The binder covers a surface of Clitocypin-2, from Clitocybe nebularis, that is made mostly of loops. A proline-rich stretch carrying two neighbouring phenylalanines forms its middle, with several charged and polar side chains around it. The binder is a helical miniprotein of 74 residues.

Target sequence: MASLEDGIYRLRAVTTHNPDPGVGGEYATVEGARRPVKAEPNTPPFFEQQIWQVTRNADGQYTIKYQGLNTPFEYGFSYDELEPNAPVIAGDPKEYILQLVPSTADVYIIRAPIQRIGVDVEVGVQGNTLVYKFFPVDGSGGDRPAWRFTRE

Starting binder sequence: DIVRYLREWFAELKSVKDFRIHVEAYNKHFKKKNGRENELVLMSDEELEKVFEKLKNAKSDKDLLDFYKKYFLQ

The two are predicted to dock like this:
């Protein structure tokens, strides 16, 4: 089974139906501790706020931790409660399922691994904030939020 | 190290057209913060190309730092 190698990545918001949209785009960007993760362009001053250590754990799931300055406390993709459009928080890292988008080498859906009957919970964007989107399982043929993982 | 990121950023830009796309994307943030257009977005294509070529080929870290300070630290 192919898996994403541990490493430092930038994460660009794309979709399953448009996984390579060309120049530009918005990237997962830390704003600060316990604050929503933002979607911002890959320009100054955001460069150093857009680097994430992605690590596969023993259970095959991933943490996505900000690779930045704060040495004694690590922030990562997190949540308090998973509700539609709840923000992805830069907090105590949670684990996620990374599902490769077929026909791509580096585009993944980021799923929360919760067991909810009939829905997938996936990281997407609303406005300029990363949020949890809920999709019916039967509707998987539609366009889904996805992320291109580019090795730093 | 902002200088390393700036060099990588310019290396990935294939043309001044790509540079303008990024400048316009940043300008949305700049306008929200400052209430005015960023000077890069106001440049003519000729002016922006001059900036792009200078920085894409910059040999000194100072030129990149000056660019960063002038247009992104407000």
């Amino acid at each position: 089974m192919a898996s994403l190698e541990d490493g430092i990545y930038r994460l660009r918001a794309v979709t399953t139906h448009n996984p390579d949209p060309g120049v530009g785009g918005e990237y997962a960007t830390v704003e600060g501790a316990r604050r929503p993760v933002k979607a911002e362009p890959n320009t100054p001053p955001f460069f150093e706020q857009q680097i994430w250590q992605v690590t596969r754990n023993a259970d095959g799931q991933y943490t996505i931790k900000y690779q930045g300055l704060n040495t004694p406390f690590e922030y990562g993709f997190s949540y308090d409660e998973l509700e539609p459009n709840a923000p992805v928080i830069a907090g105590d890292p949670k684990e996620y399922i990374l599902q490769l988008v077929p026909s791509t080498a580096d585009v993944y859906i980021i799923r929360a691994p919760i067991q909810r009957i009939g829905v997938d919970v996936e990281v997407g964007v609303q406005g300029n904030t990363l949020v949890y989107k809920f999709f019916p399982v039967d509707g998987s043929g539609g366009d889904r939020p996805a992320w291109r993982f580019t090795r730093e | 190290d902002i200088v390393r990121y700036l060099r990588e950023w310019f290396a990935e830009l294939k043309s001044v057209k790509d540079f303008r796309i990024h400048v316009e994307a940043y300008n949305k943030h700049f306008k929200k913060k400052n209430g005015r257009e960023n000077e890069l977005v106001l440049m003519s294509d000729e002016e922006l190309e001059k900036v792009f070529e200078k920085l894409k080929n910059a040999k000194s870290d100072k030129d990149l730092l000056d660019f960063y300070k002038k247009y992104f630290l407000q």

All structures and binding outcomes here are computed predictions, and none has been checked by experiment.

In the starting design, the binder's first helix lies against target F47 and E48 and reaches E152. Its second helix runs over target V23 and the loop from P41 to F46, while its fourth rests on target P44. Each mutant is made from the current lead and compared with it, beginning with this design.

The first mutant combines W9N in helix 1 with H29F in helix 2. Binder W9 lies against target T43, P44 and F47 and hydrogen-bonds to the backbone of N42, while binder H29 touches target F46. What the pair does is reduce predicted binding, and it is dropped. No reliable bound arrangement emerges, so there are no new contacts to read. Asparagine probably cannot replace the broad indole surface, but the phenylalanine may share the blame.

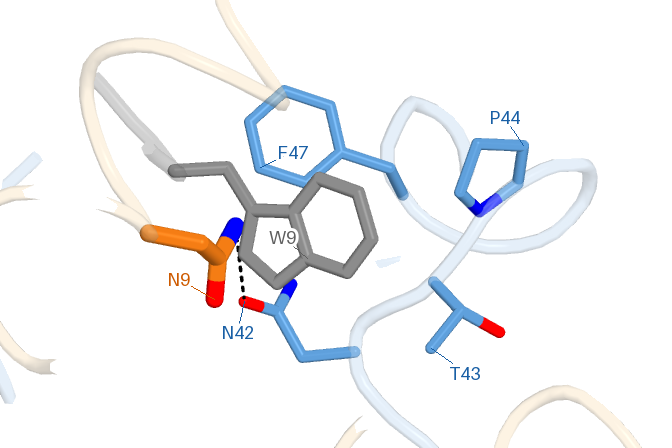
W9N is shown with target N42, T43, P44 and F47, with the old side chain in gray, the new one in orange and target residues in blue. These views use one predicted model apiece and draw its polar contacts as dashes; the text follows the consensus of the predictions, so the two can differ.

I2L and K62D come next. Binder I2, in helix 1, rests on target F47, and K62, in helix 4, has no lasting contact with the target. This variant is predicted to engage the target less strongly than the current lead does. Its placement is too uncertain to supply an explanation, and either the reshaped side chain near F47 or the charge reversal in helix 4 could be responsible.

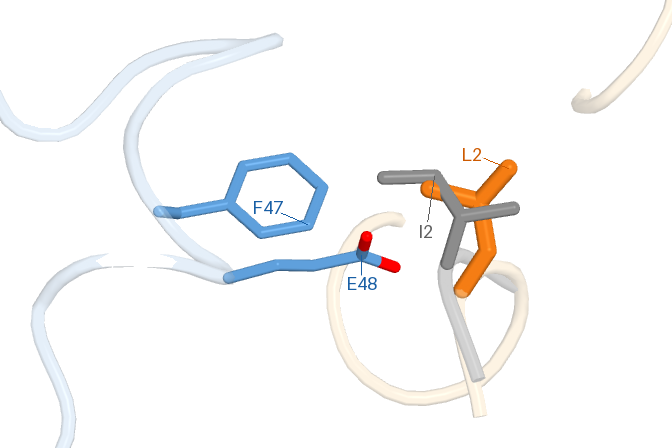
I2L is shown beside target F47 and E48.

H29S, made alone, replaces the helix 2 histidine that touches target F46. The binder bearing it outperforms the current lead in the prediction, and the substitution is carried forward. Serine keeps the contact with F46 and adds a hydrogen bond to target E40. A short side chain with a hydroxyl seems well suited to a spot where a carboxylate lies beside an aromatic ring.

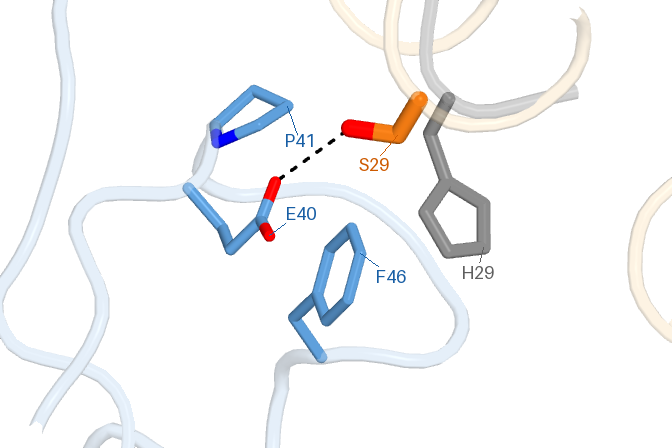
H29S is shown with target E40, P41 and F46.

E8R is paired with D18E. Binder E8, in helix 1, sits close to the similarly charged target E152, and D18, in helix 2, lies against target V23. Given these substitutions, predicted binding rises, and both join the current lead. R8 forms a salt bridge with E152, although it also approaches the positive target R10. E18 still touches V23, and binder L6 loses its contact with target F47. Turning repulsion into attraction at E152 is the likeliest reason for the gain, but neither substitution is tested alone.

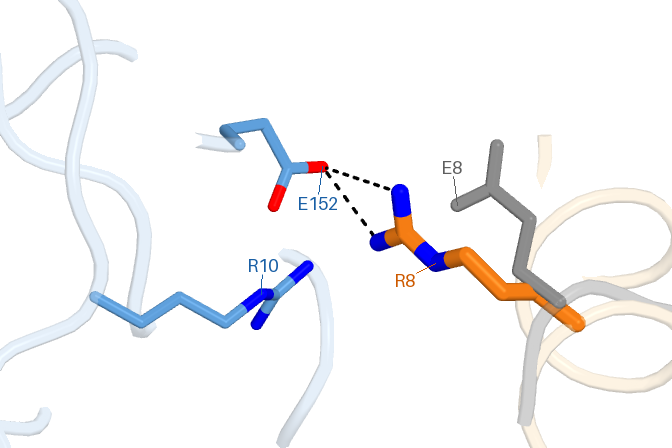
E8R is shown with target R10 and E152.

I2V shortens a side chain that, in the current lead, only grazes target F47 and E48. With valine in place, the binder plausibly binds worse according to the prediction, so isoleucine stays. V2 grazes the same residues, but contacts shift elsewhere. Binder Y5, L6 and R8 gain packing against target I51, F47 and E152 respectively, while binder W9 loses F47 and Y68 loses target P45. The cost may come from a change in how the helices sit.

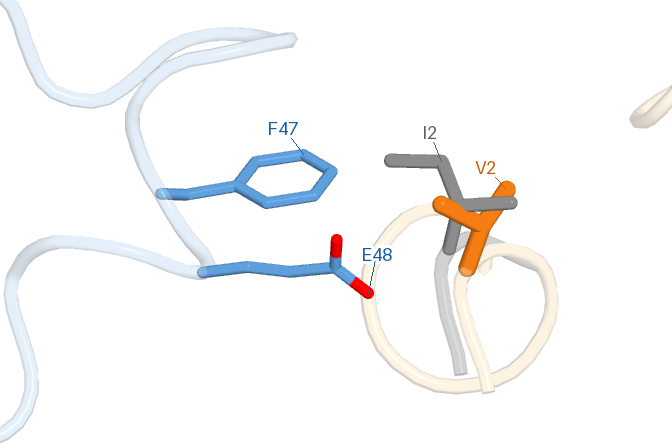
I2V is shown next to target F47 and E48.

R8K and E18Q alter the arginine that bridges to target E152 and the glutamate that rests on target V23. Their net effect is to leave predicted binding about as it was, and the current lead is retained. K8 keeps the salt bridge without the close approach to target R10, and Q18 keeps the contact with V23. Binder I2 and L6 also pick up target F47, and H22 picks up V23. Either positive residue appears to serve at position 8, and position 18 does not seem to need a charge.

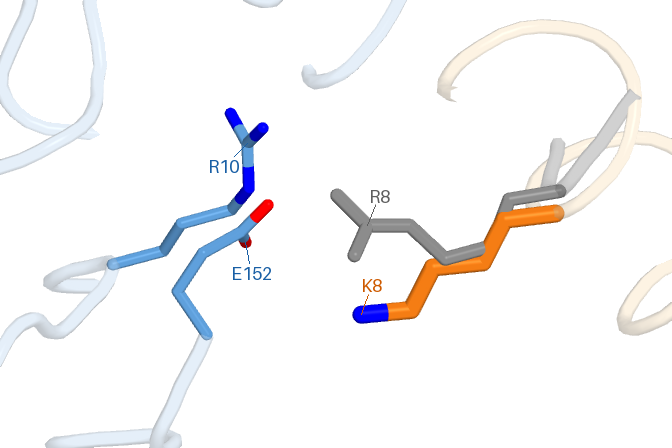
R8K is shown with target R10 and E152.

W9T and F72W change two aromatic residues that meet target P44. Binder W9 also contacts target N42, T43 and F47, while F72 reaches the proline from helix 4. The variant is predicted to engage the target far less strongly than the current lead does, and it cannot be placed on the target with confidence. Both mutants that put a small polar residue at position 9 thus lose a defined binding arrangement. This suggests that the tryptophan is an anchor, though each carries a second substitution that could do harm of its own.

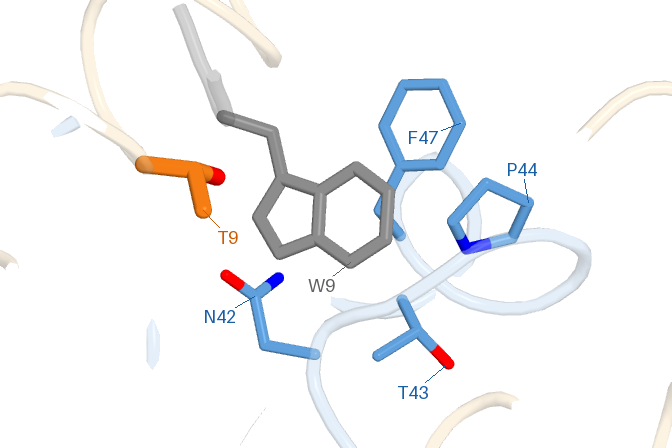
W9T is shown with target N42, T43, P44 and F47.

Y5R comes with L42G. Binder Y5, in helix 1, lies across target F47 and E48, whereas binder L42 sits in a loop with no persistent target contact. The binder bearing both underperforms the current lead in the computed comparison. R5 still touches F47 and makes salt bridges to target E48 and E152, but it lies near target R10. Meanwhile binder R8 loses its own bridge to E152, and Y26 loses target T43. The new charge pairs may partly just displace an existing one, and glycine could also loosen the binder's loop.

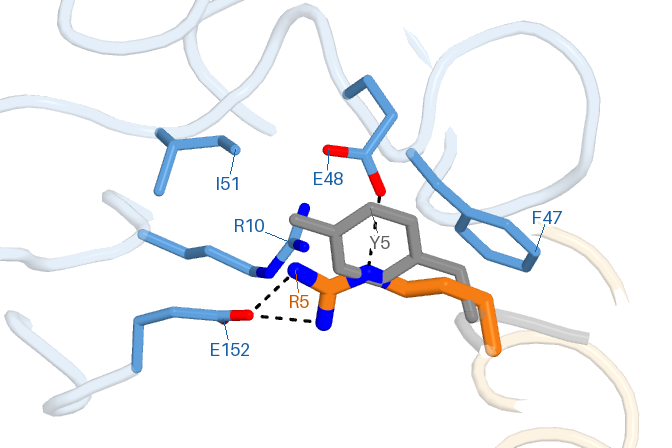
Y5R is shown among target R10, F47, E48, I51 and E152.

Y5L and H22N replace that same tyrosine and the helix 2 histidine that touches target T43. Given this pair, predicted binding drops sharply. L5 still contacts target F47 and E48 and also reaches target L69, and N22 still meets T43. Binder I2 and R4 gain contacts, while I21 comes away from target V23 and Y68 from target P45. These shifts do not readily explain so large a loss. The flat ring of one or both original residues may provide a fit that the replacements lack.

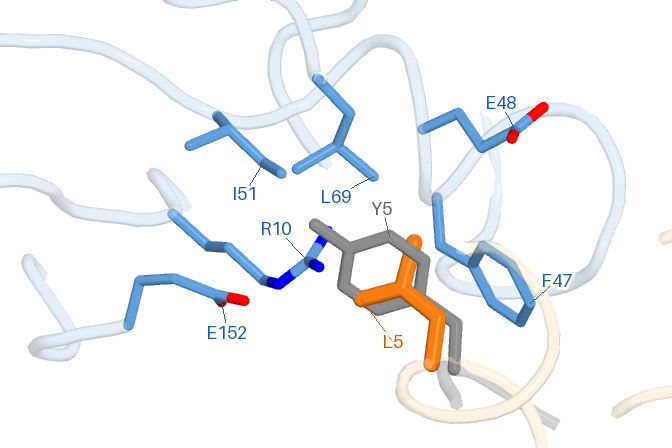
Y5L is shown with target R10, F47, E48, I51, L69 and E152.

N34H, in helix 2, and E37D, in the following loop, change binder residues that have no regular contact with the target. With both in place, the prediction is that the binder plausibly binds about the same, and neither is kept. The new side chains also stay clear of the target, and the only added packing is between binder D1 and target E48. A neutral result fits their position outside the interface.

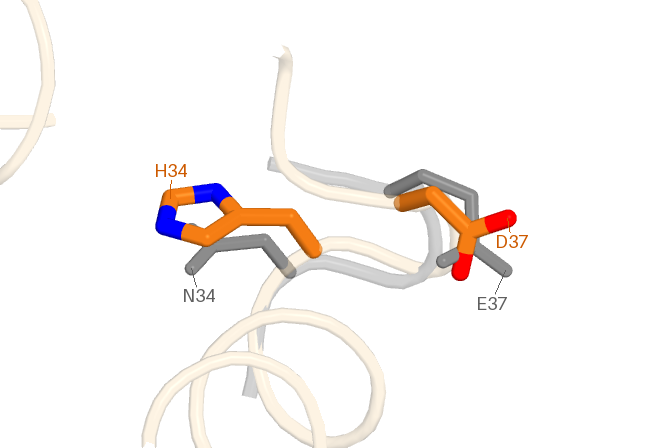
N34H and E37D are shown on the binder, with no target residue near enough to be drawn.

K32Q changes a helix 2 lysine that just brushes target N128. What it does, basically, is leave predicted binding where it was, so lysine stays. Glutamine forms a hydrogen bond to N128, while binder I2 gains target F47 and Y68 loses target P45. A hydrogen bond at the edge of an interface competes with water, which may be why this one brings no clear benefit.

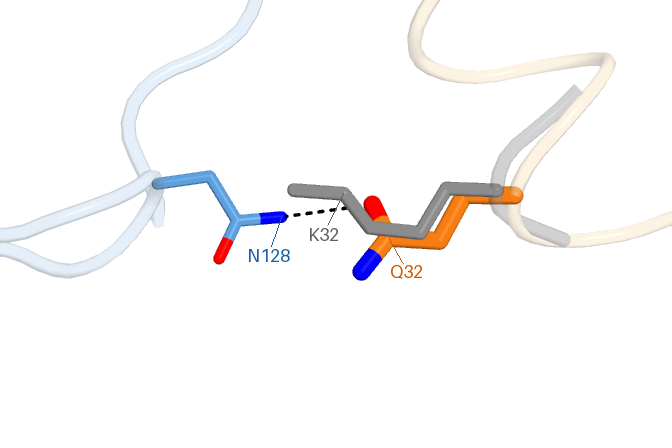
K32Q is shown beside target N128.

A25V and K32T both fall in helix 2, where the alanine rests on target P41 and the lysine lightly meets target N128. This variant is expected to engage the target less strongly than the current lead does. V25 remains on P41, and T32 makes no lasting contact. Binder Y26 gains P41, and I2 and L6 gain target F47, but S29 loses its packing against target F46. The branched valine may hold this part of the helix off the loop, although the threonine cannot be excluded as the cause.

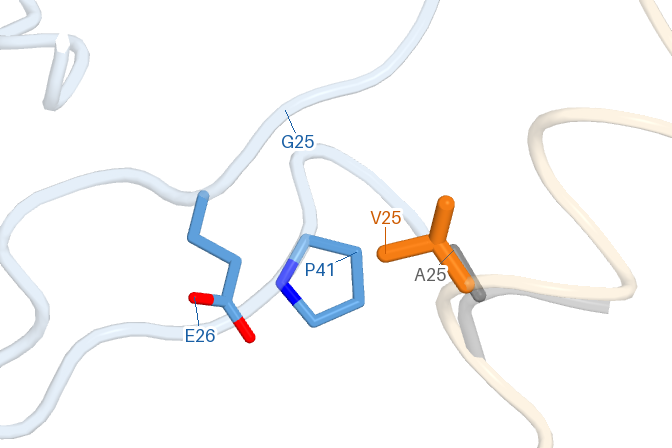
A25V is shown with target G25, E26 and P41.

A25G removes the methyl group that meets target P41, and the accompanying E49L changes a helix 3 residue with no stable target contact. The binder bearing them slightly outperforms the current lead in the prediction, and both are carried forward. Binder G25 only skims P41, and L49 stays off the target. The contacts do not explain the small gain. Less bulk at position 25 may let the helix settle more comfortably, or leucine may favor the binder's own helical fold.

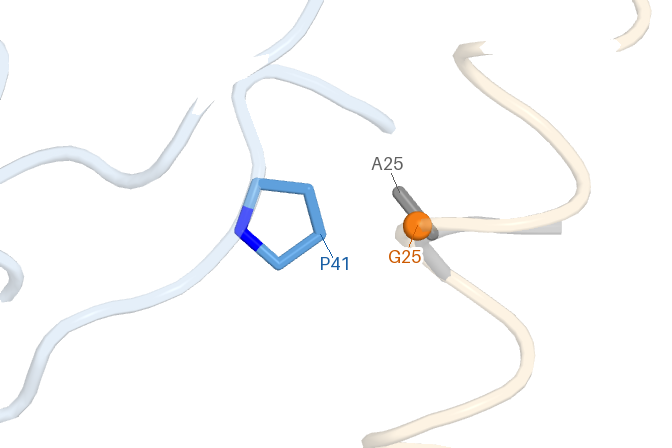
A25G is shown next to target P41.

K17E, in helix 2, is combined with the loop substitution E37D, and neither original residue holds a contact with the target. Predicted binding stays roughly level, and the current lead is unchanged. The replacements do not engage the target either. A hydrogen bond that binder K32 makes to target N128 in the current lead disappears, which again suggests that this bond contributes little.

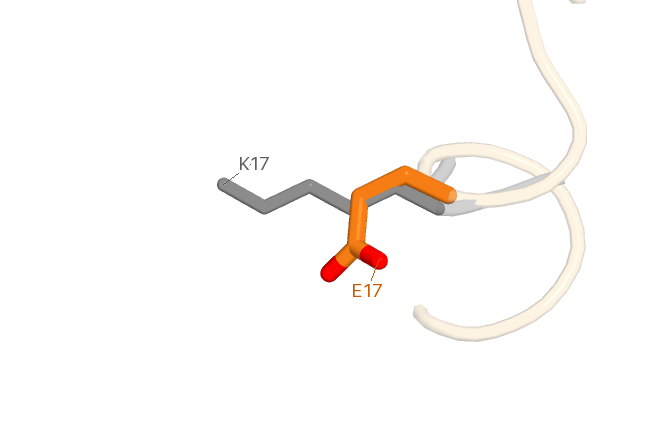
K17E is shown on the binder, with no target residue close enough to appear.

Y5R is now made alone, replacing the ring that lies on target F47 and E48. With arginine in place, the modelled binder plausibly binds worse, and tyrosine is kept. R5 lies against target F47, E48 and I51 but brings its charge near target R10. Binder I2, L6 and R8 gain some packing, and K32 loses its bond to target N128. Here the loss belongs to position 5. Repulsion may contribute, but since the leucine-containing mutant also fares poorly, the missing aromatic ring is the explanation that fits every variant at this position.

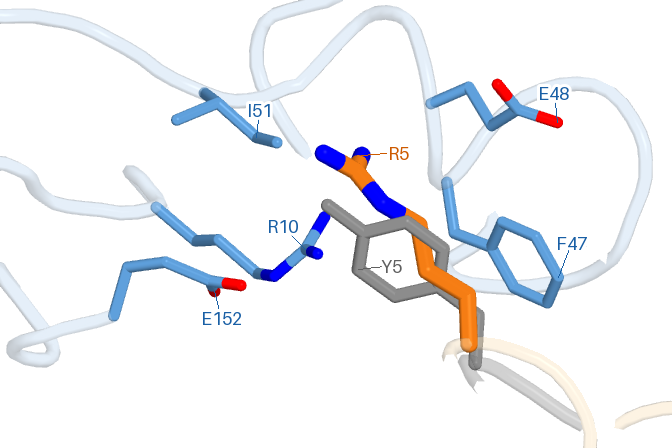
Y5R is shown with target R10, F47, E48, I51 and E152.

S29V and K32L make two polar positions of helix 2 hydrophobic. Binder S29 hydrogen-bonds to target E40 and touches F46, while K32 hydrogen-bonds to target N128. What the pair does is reduce predicted binding, so neither is adopted. V29 lies against target P41 and F46 but cannot bond to E40, and L32 has no steady partner. Binder Y5 gains target I51 and H22 gains target V23, apparently without making up the difference. Because the N128 bond comes and goes with little effect in other mutants, loss of the serine hydroxyl is the more likely cause.

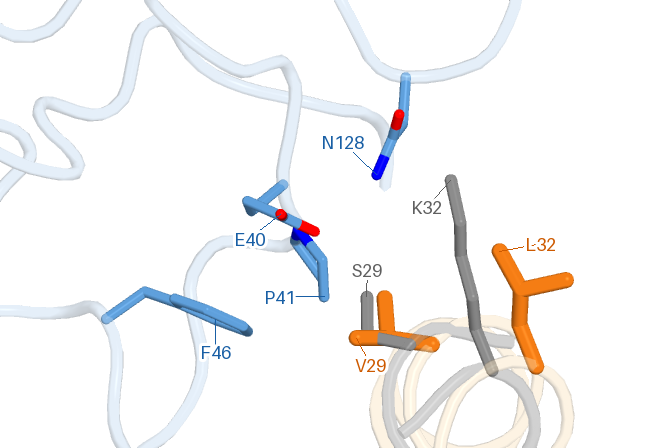
S29V and K32L are shown with target E40, P41, F46 and N128.

The best design overall carries E8R, D18E, A25G, H29S and E49L. It is predicted to bind far better than the starting design, and its modelled interface is moderately confident.

Final binder sequence: DIVRYLRRWFAELKSVKEFRIHVEGYNKSFKKKNGRENELVLMSDEELLKVFEKLKNAKSDKDLLDFYKKYFLQ

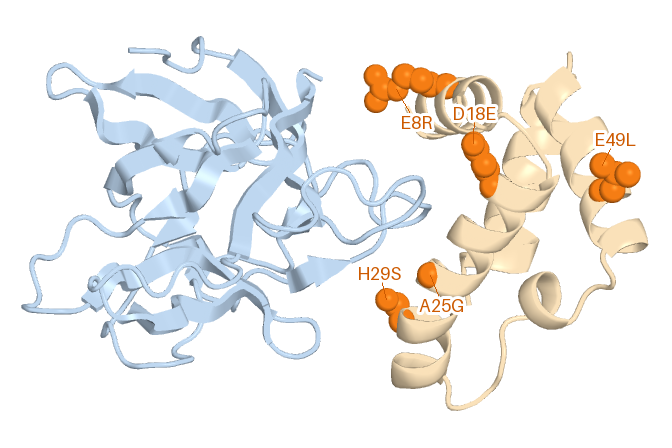
The whole final complex is shown with the target in pale blue, the binder in pale orange and the side chains that differ from the start as orange spheres.

On this target, the predictions favor aromatic cover for the loop from P41 to E48. Binder Y5 lies on target F47 and E48, and W9 on T43, P44 and F47, while binder Y26, Y68 and F72 together cover target T43 to F46. The evidence is most direct for Y5, whereas W9 and F72 are changed only in combinations and Y26 and Y68 are untested. Isoleucine is preferred at binder position 2, beside target F47. Binder E18, I21 and H22 extend the contact over target V23 and T43, with glutamine apparently acceptable at position 18.

Around that core, the predictions favor a small hydrogen-bond donor at binder position 29, facing target E40, and probably arginine or lysine at position 8, facing target E152. Position 25 seems best kept small over target P41, and a bond to target N128 appears optional. They argue against small polar residues at position 9, arginine or leucine at position 5, and purely hydrophobic residues at position 29, although most of those changes are seen only in double mutants. Added contacts alone are a poor guide, since several mutants gain them and are still predicted to bind worse.